# Editing a minibinder against the CRISPR protein Csm2

The binder covers a mostly helical surface of Csm2, a CRISPR system Cms protein from Clostridiaceae. Aromatic side chains and small alanines lie there among acidic and basic residues, with a charged loop alongside. The starting design, a 69-residue minibinder, meets this surface with its first two helices and the loop between them.

Target sequence, possibly one domain of the protein: MVYDRNTNKPYSTTNSNIGTNRKNGNMQNQNNTNTNIGNSQRNEENKINFTKEDAQKVLNLEDKDGKELFRFAEELGKKIKEDVSVSQIRKIYSEIKKLEYDDKGDYKYKLRLIKAQIGYTAGRFTKLRDLKEYLYLLIDVVLEGNKEHLKRFKDFFEAVIAYHRAYGGK

Starting binder: DDDDEDEDILEFLLALVRRSGNPSEELAERLLELARLYRKVNPRVYREFYRRIKRLRREIRRRRRRRSS

The predicted pose of the binder on its target:
Amino acid sequence: MVYDRNTNKPYSTTNSNIGTNRKNGNMQNQNNTNTNIGNSQRNEENKINFTKEDAQKVLNLEDKDGKELFRFAEELGKKIKEDVSVSQIRKIYSEIKKLEYDDKGDYKYKLRLIKAQIGYTAGRFTKLRDLKEYLYLLIDVVLEGNKEHLKRFKDFFEAVIAYHRAYGGK
Amino acid sequence: DDDDEDEDILEFLLALVRRSGNPSEELAERLLELARLYRKVNPRVYREFYRRIKRLRREIRRRRRRRSS
């Protein structure tokens, strides 16, 4: 029996400026105002540039410092700060956090169910599209890997929450 | 409350460093950068987090010197 978790409460937060400068204003042209197209949303092709290879870097166990993990967590947290609430992020993460390496059930089977659930939710709430695209590729890497990849995926998720909050997400 | 959640984030990040086992100065610098981003959203958590990561960075530097190559 799969337990039902359907308390996905849409929670819109007001937009805030993106002001990330890792360097001395070398990227001062990075003040990307979200191009919110008023009543025309025809640019569905303008997707995030997160690839399977990027997901492998995030979960690469040889990256002891998590250099790529933190870089991509910042990217995602910043990108979704206005569209996805902390509650929504934590709700998705709570299902992943429950996965145990000593679980009598196959955590990979449960992860496949969670992947499908994320896809269903993102189909209803387009604001979750970017989060879903990151998570889909990351989950695929975890499914191809082992329990250490699951641990690292949890670390990534927590880092995303930290950066989401740091950039003013609610 | 947002304050409780911000403290949870801090505790998690410090636990993540422990799981790293042998954190580098580069990791500490990234965490200091993250701490500064919290300055506007939660100055109290910013101050606490920043202080603890600075201490971690000094410990990393001392460990490197004792190993002496």

Nothing here has been tested at the bench: all structures and all effects on binding are computed. Each candidate is made from and compared with the parent, the best design up to that point. Edits always refer to binder residues.

## Phe12Arg/Leu37Ala

Phe12, in helix 1, rests against the target's Asp155 and Glu158, while Leu37, in helix 2, lies on its Ala166 and Tyr167. The candidate comes out behind in the prediction. Arg12 forms a salt bridge with Glu158 but approaches the target's positively charged Lys97, and Ala37 no longer reaches Tyr167. Either repulsion or lost packing could be responsible.

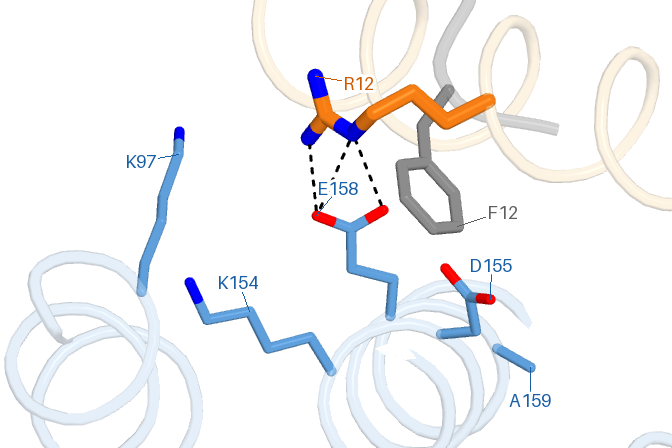
Phe12Arg near the target's Lys97, Asp155 and Glu158, with the old side chain gray, the new one orange and target residues blue. These views use one predicted model apiece and draw its polar contacts as dashes; some don't hold up in repeat predictions, and the text doesn't count them.

## Arg19Trp

Arg19, in helix 1, makes a salt bridge with the target's Asp155. With tryptophan here, the prediction is about level, and the parent stays. Trp19 finds no lasting contact, which suggests that the bridge is not essential.

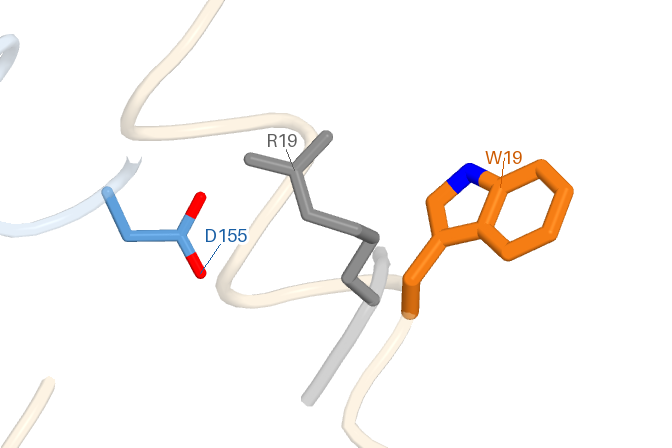
Arg19Trp beside the target's Asp155.

## Ile9Phe/Glu26Ala

Ile9, in helix 1, nestles against the target's Ile161 and Ala162, and Glu26, in helix 2, pairs with its Lys67. The prediction puts this candidate far behind. Phe9 keeps Ile161 but trades Ala162 for Arg90 and Arg165. Ala26 touches Asp65 and cannot form the salt bridge, and the binder's Leu31 leaves the target's Phe70. The ring may be too bulky, though the lost charge pair could matter as much.

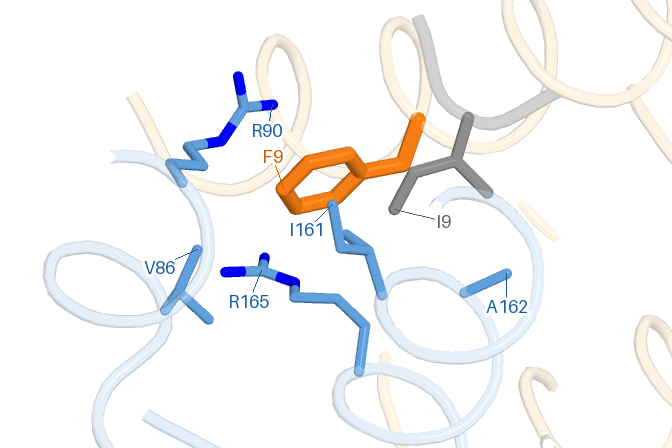
Ile9Phe among the target's Arg90, Ile161, Ala162 and Arg165.

## Leu37Gln

The leucine covering the target's Ala166 and Tyr167 becomes a polar residue. This edit comes out behind in the prediction. Gln37 touches the same residues, so contacts alone do not explain the result, although its amide may sit less comfortably against them.

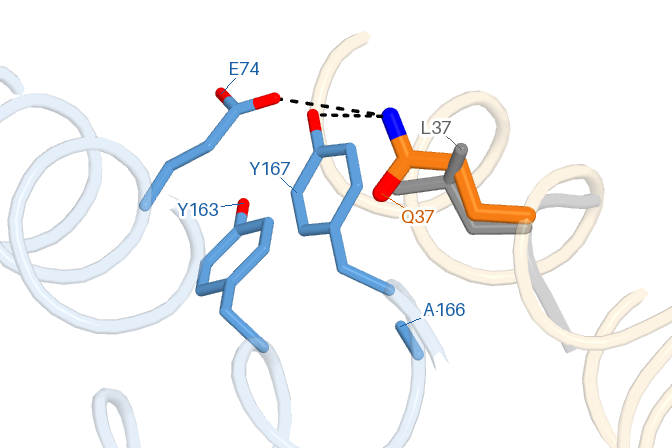
Leu37Gln with the target's Ala166 and Tyr167.

## Phe12Arg/Leu37Tyr

Arginine again replaces the phenylalanine lying on the target's Asp155 and Glu158, and tyrosine replaces the leucine on Ala166 and Tyr167. Here the candidate falls far behind in the prediction. Arg12 bridges to Glu158, and Tyr37 keeps leucine's partners. Since Phe12Arg/Leu37Ala lost less ground, a large ring seems to suit position 37 less than a methyl group does.

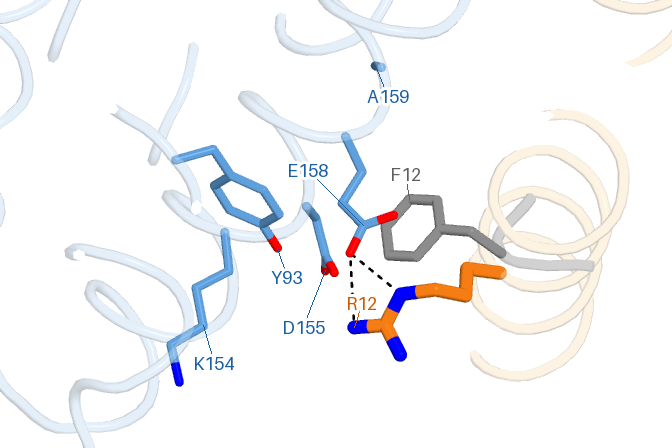
Phe12Arg facing the target's Asp155 and Glu158.

## Leu27Lys/Leu37Ala

Leu27, in helix 2, sits against the target's Asp65 and Phe70, and Leu37 against Ala166 and Tyr167. Together the edits come out far behind in the prediction. Lys27 retains both partners and adds a salt bridge to Asp65 and a hydrogen bond to its backbone, while Ala37 loses Tyr167. The new bonds may not repay the cost of placing a charge beside Phe70, but neither edit is isolated.

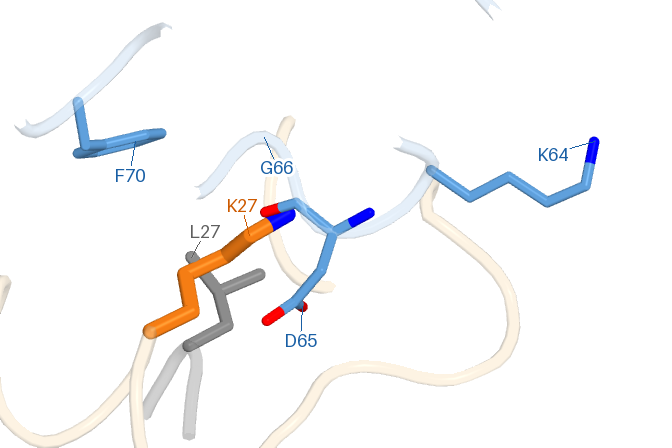
Leu27Lys near the target's Asp65 and Phe70.

## Glu5Asp/Leu37Ile

Glu5, in helix 1, only grazes the target's Arg90, while Leu37 covers Ala166 and Tyr167. Although both edits are conservative, the candidate lands far behind in the prediction. Asp5 now rests on Arg90, and Ile37 keeps leucine's partners, leaving no clear explanation in the contacts. Both new residues do tend to favor helices less than the old ones.

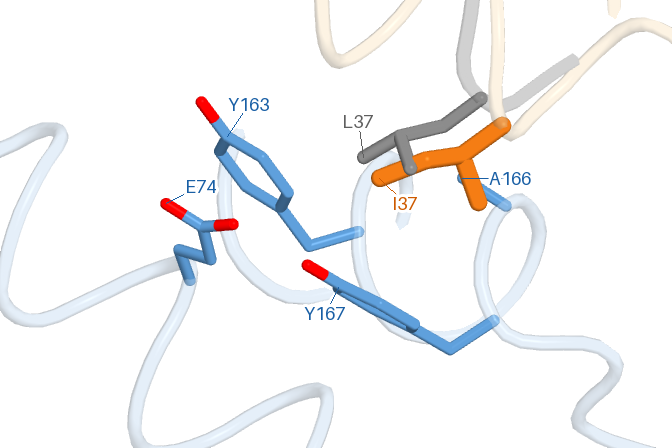
Leu37Ile with the target's Ala166 and Tyr167.

## Phe12Asp/Pro23Glu

Phe12 lies on the target's Asp155 and Glu158, and Pro23, in the binder's loop, brushes Asp65. The prediction hardly moves, and the parent is kept. Asp12 sits against the like-charged Glu158, and Glu23 has no steady partner. The binder's Leu16 also leaves Phe70, and its Ser24 loses a backbone hydrogen bond to Asp65. Why this costs so little is unclear.

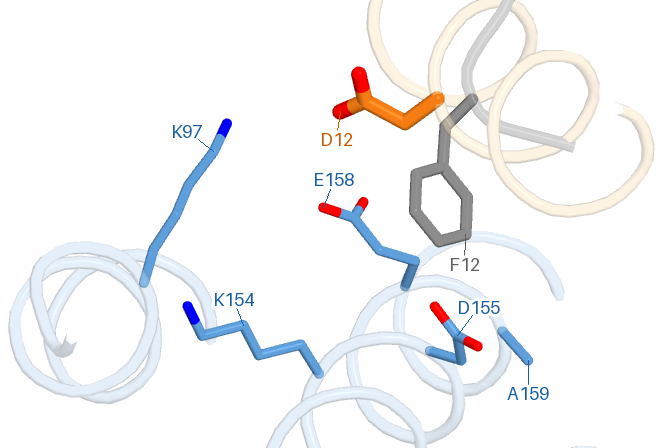
Phe12Asp near the target's Lys97, Asp155 and Glu158.

## Arg30Asn/Leu34Ala

These helix 2 residues lie on target aromatics, Arg30 on Phe70 and Leu34 on Tyr163. Shortening both leaves the candidate far behind in the prediction. The binder can no longer be placed reliably, so no new contacts can be described. Uncovering both rings plausibly removes central packing.

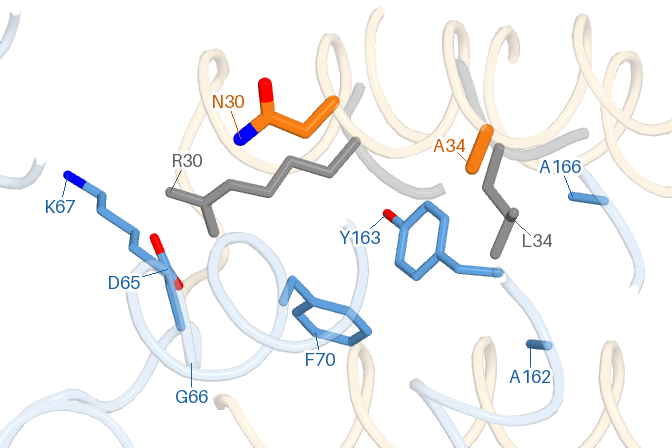
Arg30Asn/Leu34Ala with the target's Phe70 and Tyr163.

## Arg30Tyr

Only Arg30, which leans on the target's Phe70, changes here. Tyrosine comes out behind in the prediction. It lies against Arg71 instead, and its rigid ring may fit this site less readily than arginine's flexible chain.

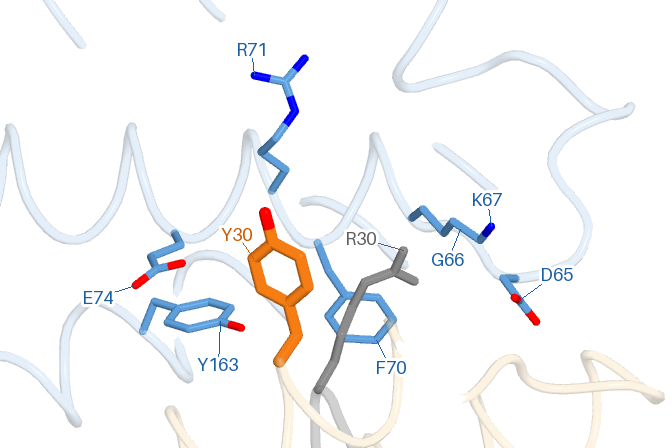
Arg30Tyr near the target's Phe70, Arg71 and Glu74.

## Pro23Ser

Pro23 makes only glancing contact with the target's Asp65. The prediction places the serine variant behind. Ser23 is just as peripheral, but neighboring Ser24 loses its backbone hydrogen bond to Asp65. Proline may help shape the loop, yet Phe12Asp/Pro23Glu lost the same bond and stayed level, so that loss is an incomplete explanation.

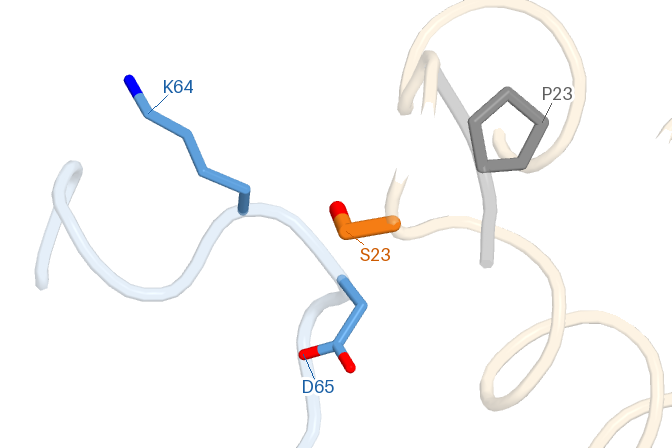
Pro23Ser near the target's Lys64 and Asp65, with the old binder laid onto the new pose.

## Ser24His/Arg30Tyr

Ser24 hydrogen-bonds to the target's Asp65 through both backbone and side chain, and Arg30 leans on Phe70. This pair comes out far behind in the prediction. His24 keeps only the backbone bond, while Tyr30 touches Lys67 and Phe70. The drop exceeds that for Arg30Tyr alone, suggesting that serine's hydroxyl bond is valuable.

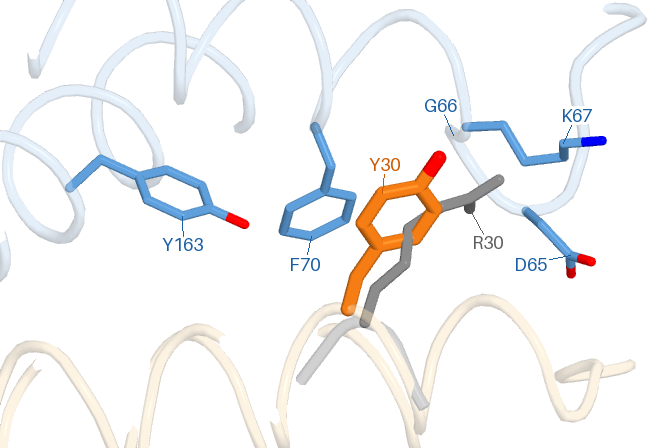
Arg30Tyr near the target's Lys67 and Phe70.

## Arg19Tyr

Tyrosine replaces the arginine paired with the target's Asp155. In the prediction, the candidate ends up behind. Tyr19 has no stable partner, and the binder's Phe12 also slips off Asp155. Tryptophan removed the same salt bridge without a penalty, so the additional disturbance may be what matters.

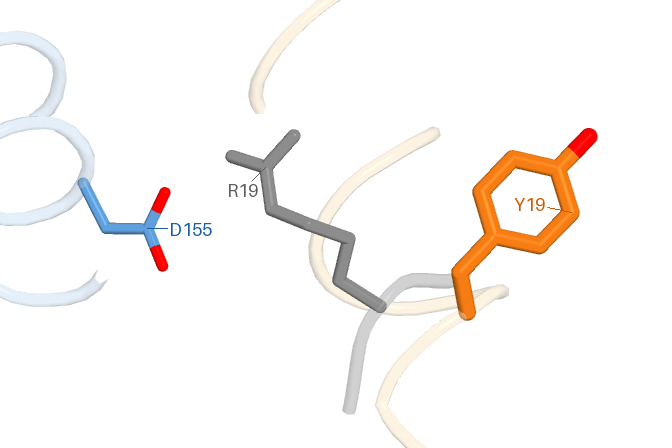
Arg19Tyr beside the target's Asp155.

## Leu27Val

The leucine against the target's Asp65 and Phe70 becomes a smaller hydrophobic residue. The candidate comes out ahead in the prediction and becomes the parent. Val27 keeps both partners and adds Lys67. Elsewhere, the binder's Asp3 gains a salt bridge to Arg165, and its Val41 a backbone hydrogen bond to the same residue. A compact, uncharged side chain may let the binder settle more snugly.

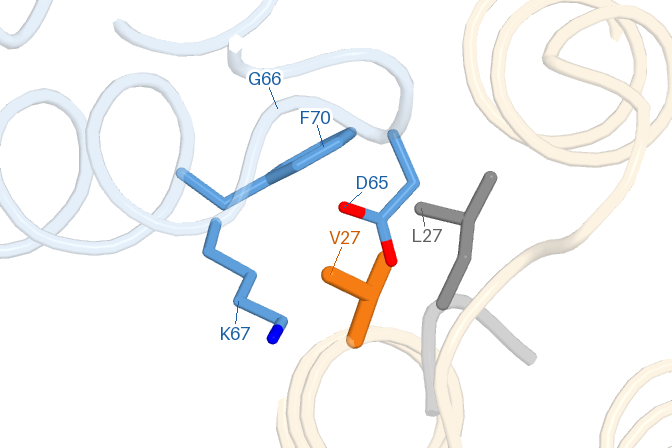
Leu27Val with the target's Asp65, Lys67 and Phe70.

## Val27Lys

Val27 now touches the target's Asp65, Lys67 and Phe70. Lysine sends the candidate far behind in the prediction. It contacts only Asp65, and the pose shifts: the binder's Asp3–Arg165 and Glu5–Arg90 bridges to the target break, while its Asp8 pairs with Arg90. Both Lys27 candidates thus suggest that a long, charged side chain fits poorly here.

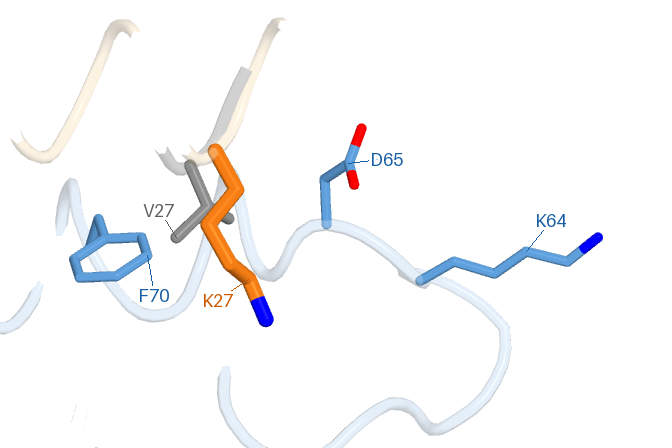
Val27Lys near the target's Asp65 and Phe70, with the old binder laid onto the new pose.

## Leu34Met

In this parent, Leu34 rests on the target's Ala162 and Tyr163. Methionine comes out far behind in the prediction. It keeps both contacts, but the binder's Glu33 approaches the target's like-charged Glu74, and Asp3 loses its bridge to Arg165. Leucine's branched shape may seat the helix in a way that hydrophobicity alone cannot.

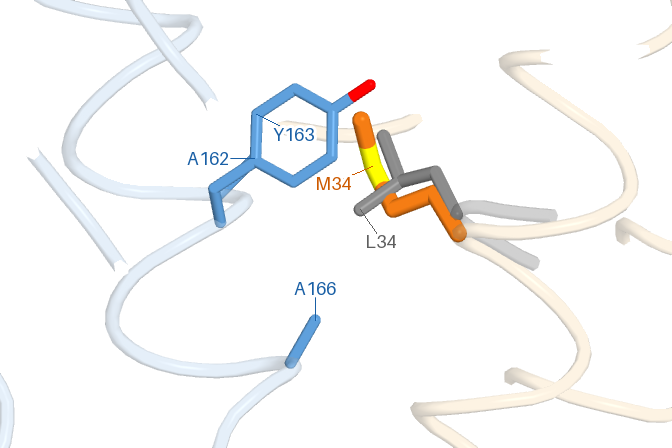
Leu34Met with the target's Ala162 and Tyr163.

## Phe12Arg/Tyr38Phe

Phe12 touches the target's Asp155 and Glu158. Tyr38, in helix 2, covers Ala162, Arg165 and Ala166 and hydrogen-bonds to the backbone of Ala162. The candidate comes out ahead in the prediction, and both edits pass into the new parent.

Arg12 bridges to Glu158, though it is near Lys97, and Phe38 keeps the packing without the hydrogen bond. The binder's Asp6 gains a bridge to Arg90 and Ser20 reaches Lys64, while Ile9 leaves Ala162 and Val41 loses its backbone bond. The alanine-rich patch may prefer a nonpolar ring, but neither edit was tried alone.

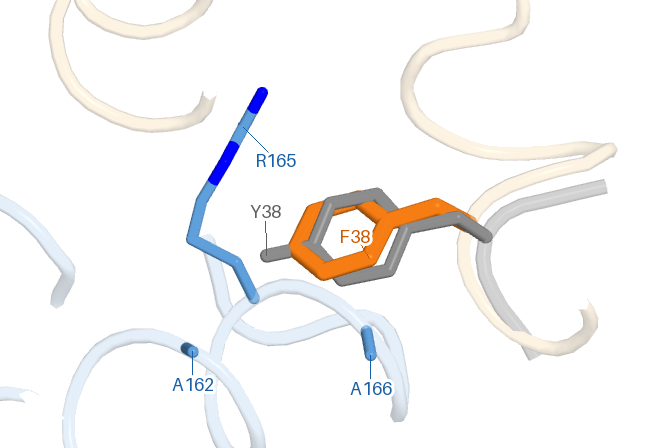
Tyr38Phe with the target's Ala162, Arg165 and Ala166.

## Leu37Asn

Leu37 still lies on the target's Ala166 and Tyr167. Asparagine comes out about even in the prediction, so leucine stays. Asn37 touches only Ala166, implying that neither the Tyr167 contact nor a nonpolar side chain is indispensable in this parent. The contacts do not explain why glutamine fared worse in the starting design.

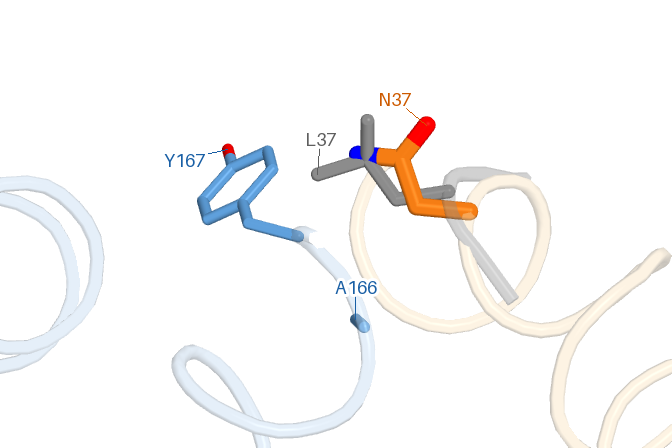
Leu37Asn with the target's Ala166 and Tyr167.

## The final design

The best design is Phe12Arg/Leu27Val/Tyr38Phe, which comes out far ahead of the start in the prediction and has a confidently modelled interface.

Final binder: DDDDEDEDILERLLALVRRSGNPSEEVAERLLELARLFRKVNPRVYREFYRRIKRLRREIRRRRRRRSS

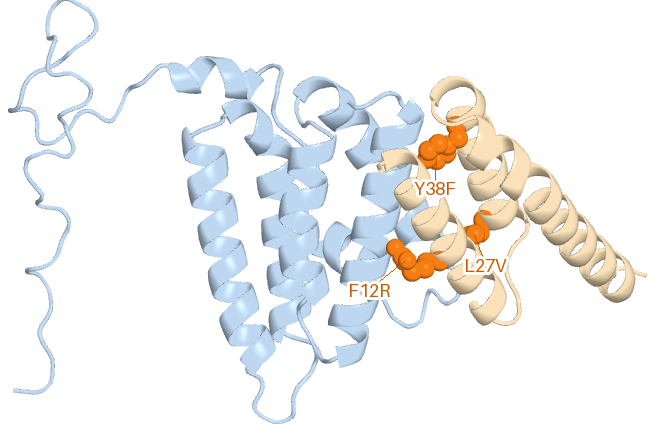
The final complex, with the target pale blue, the binder pale orange and side chains that differ from the start as orange spheres.

## What this surface asks of a binder

The predictions favor hydrophobic coverage of two target patches. Phe70 is covered by the binder's Leu13, Val17, Val27 and Leu31, together with the long chain of Arg30, which also pairs with the target's Glu74. The patch formed by Ala162, Tyr163, Ala166 and Tyr167 receives Leu34, Leu37 and Phe38. Shape appears to matter: valine is preferred at 27 and leucine at 34, and nothing tried improves on leucine at 37.

Around these patches, the favored design offers polar partners: Ser24 for the target's Asp65, acidic residues at 3, 5 and 6 for Arg90 and Arg165, and Arg12 for Glu158. Arg12 and Phe38 are supported only as a pair.

The predictions discourage lysine at 27, methionine at 34, serine at 23, histidine at 24, tyrosine at 19, 30 or 37, and glutamine at 37. Shortening 30 and 34 together is also disfavored, as are Ile9Phe/Glu26Ala and Glu5Asp/Leu37Ile. An added salt bridge does not by itself improve predicted binding, and side chains that touch the same target residues can fare very differently.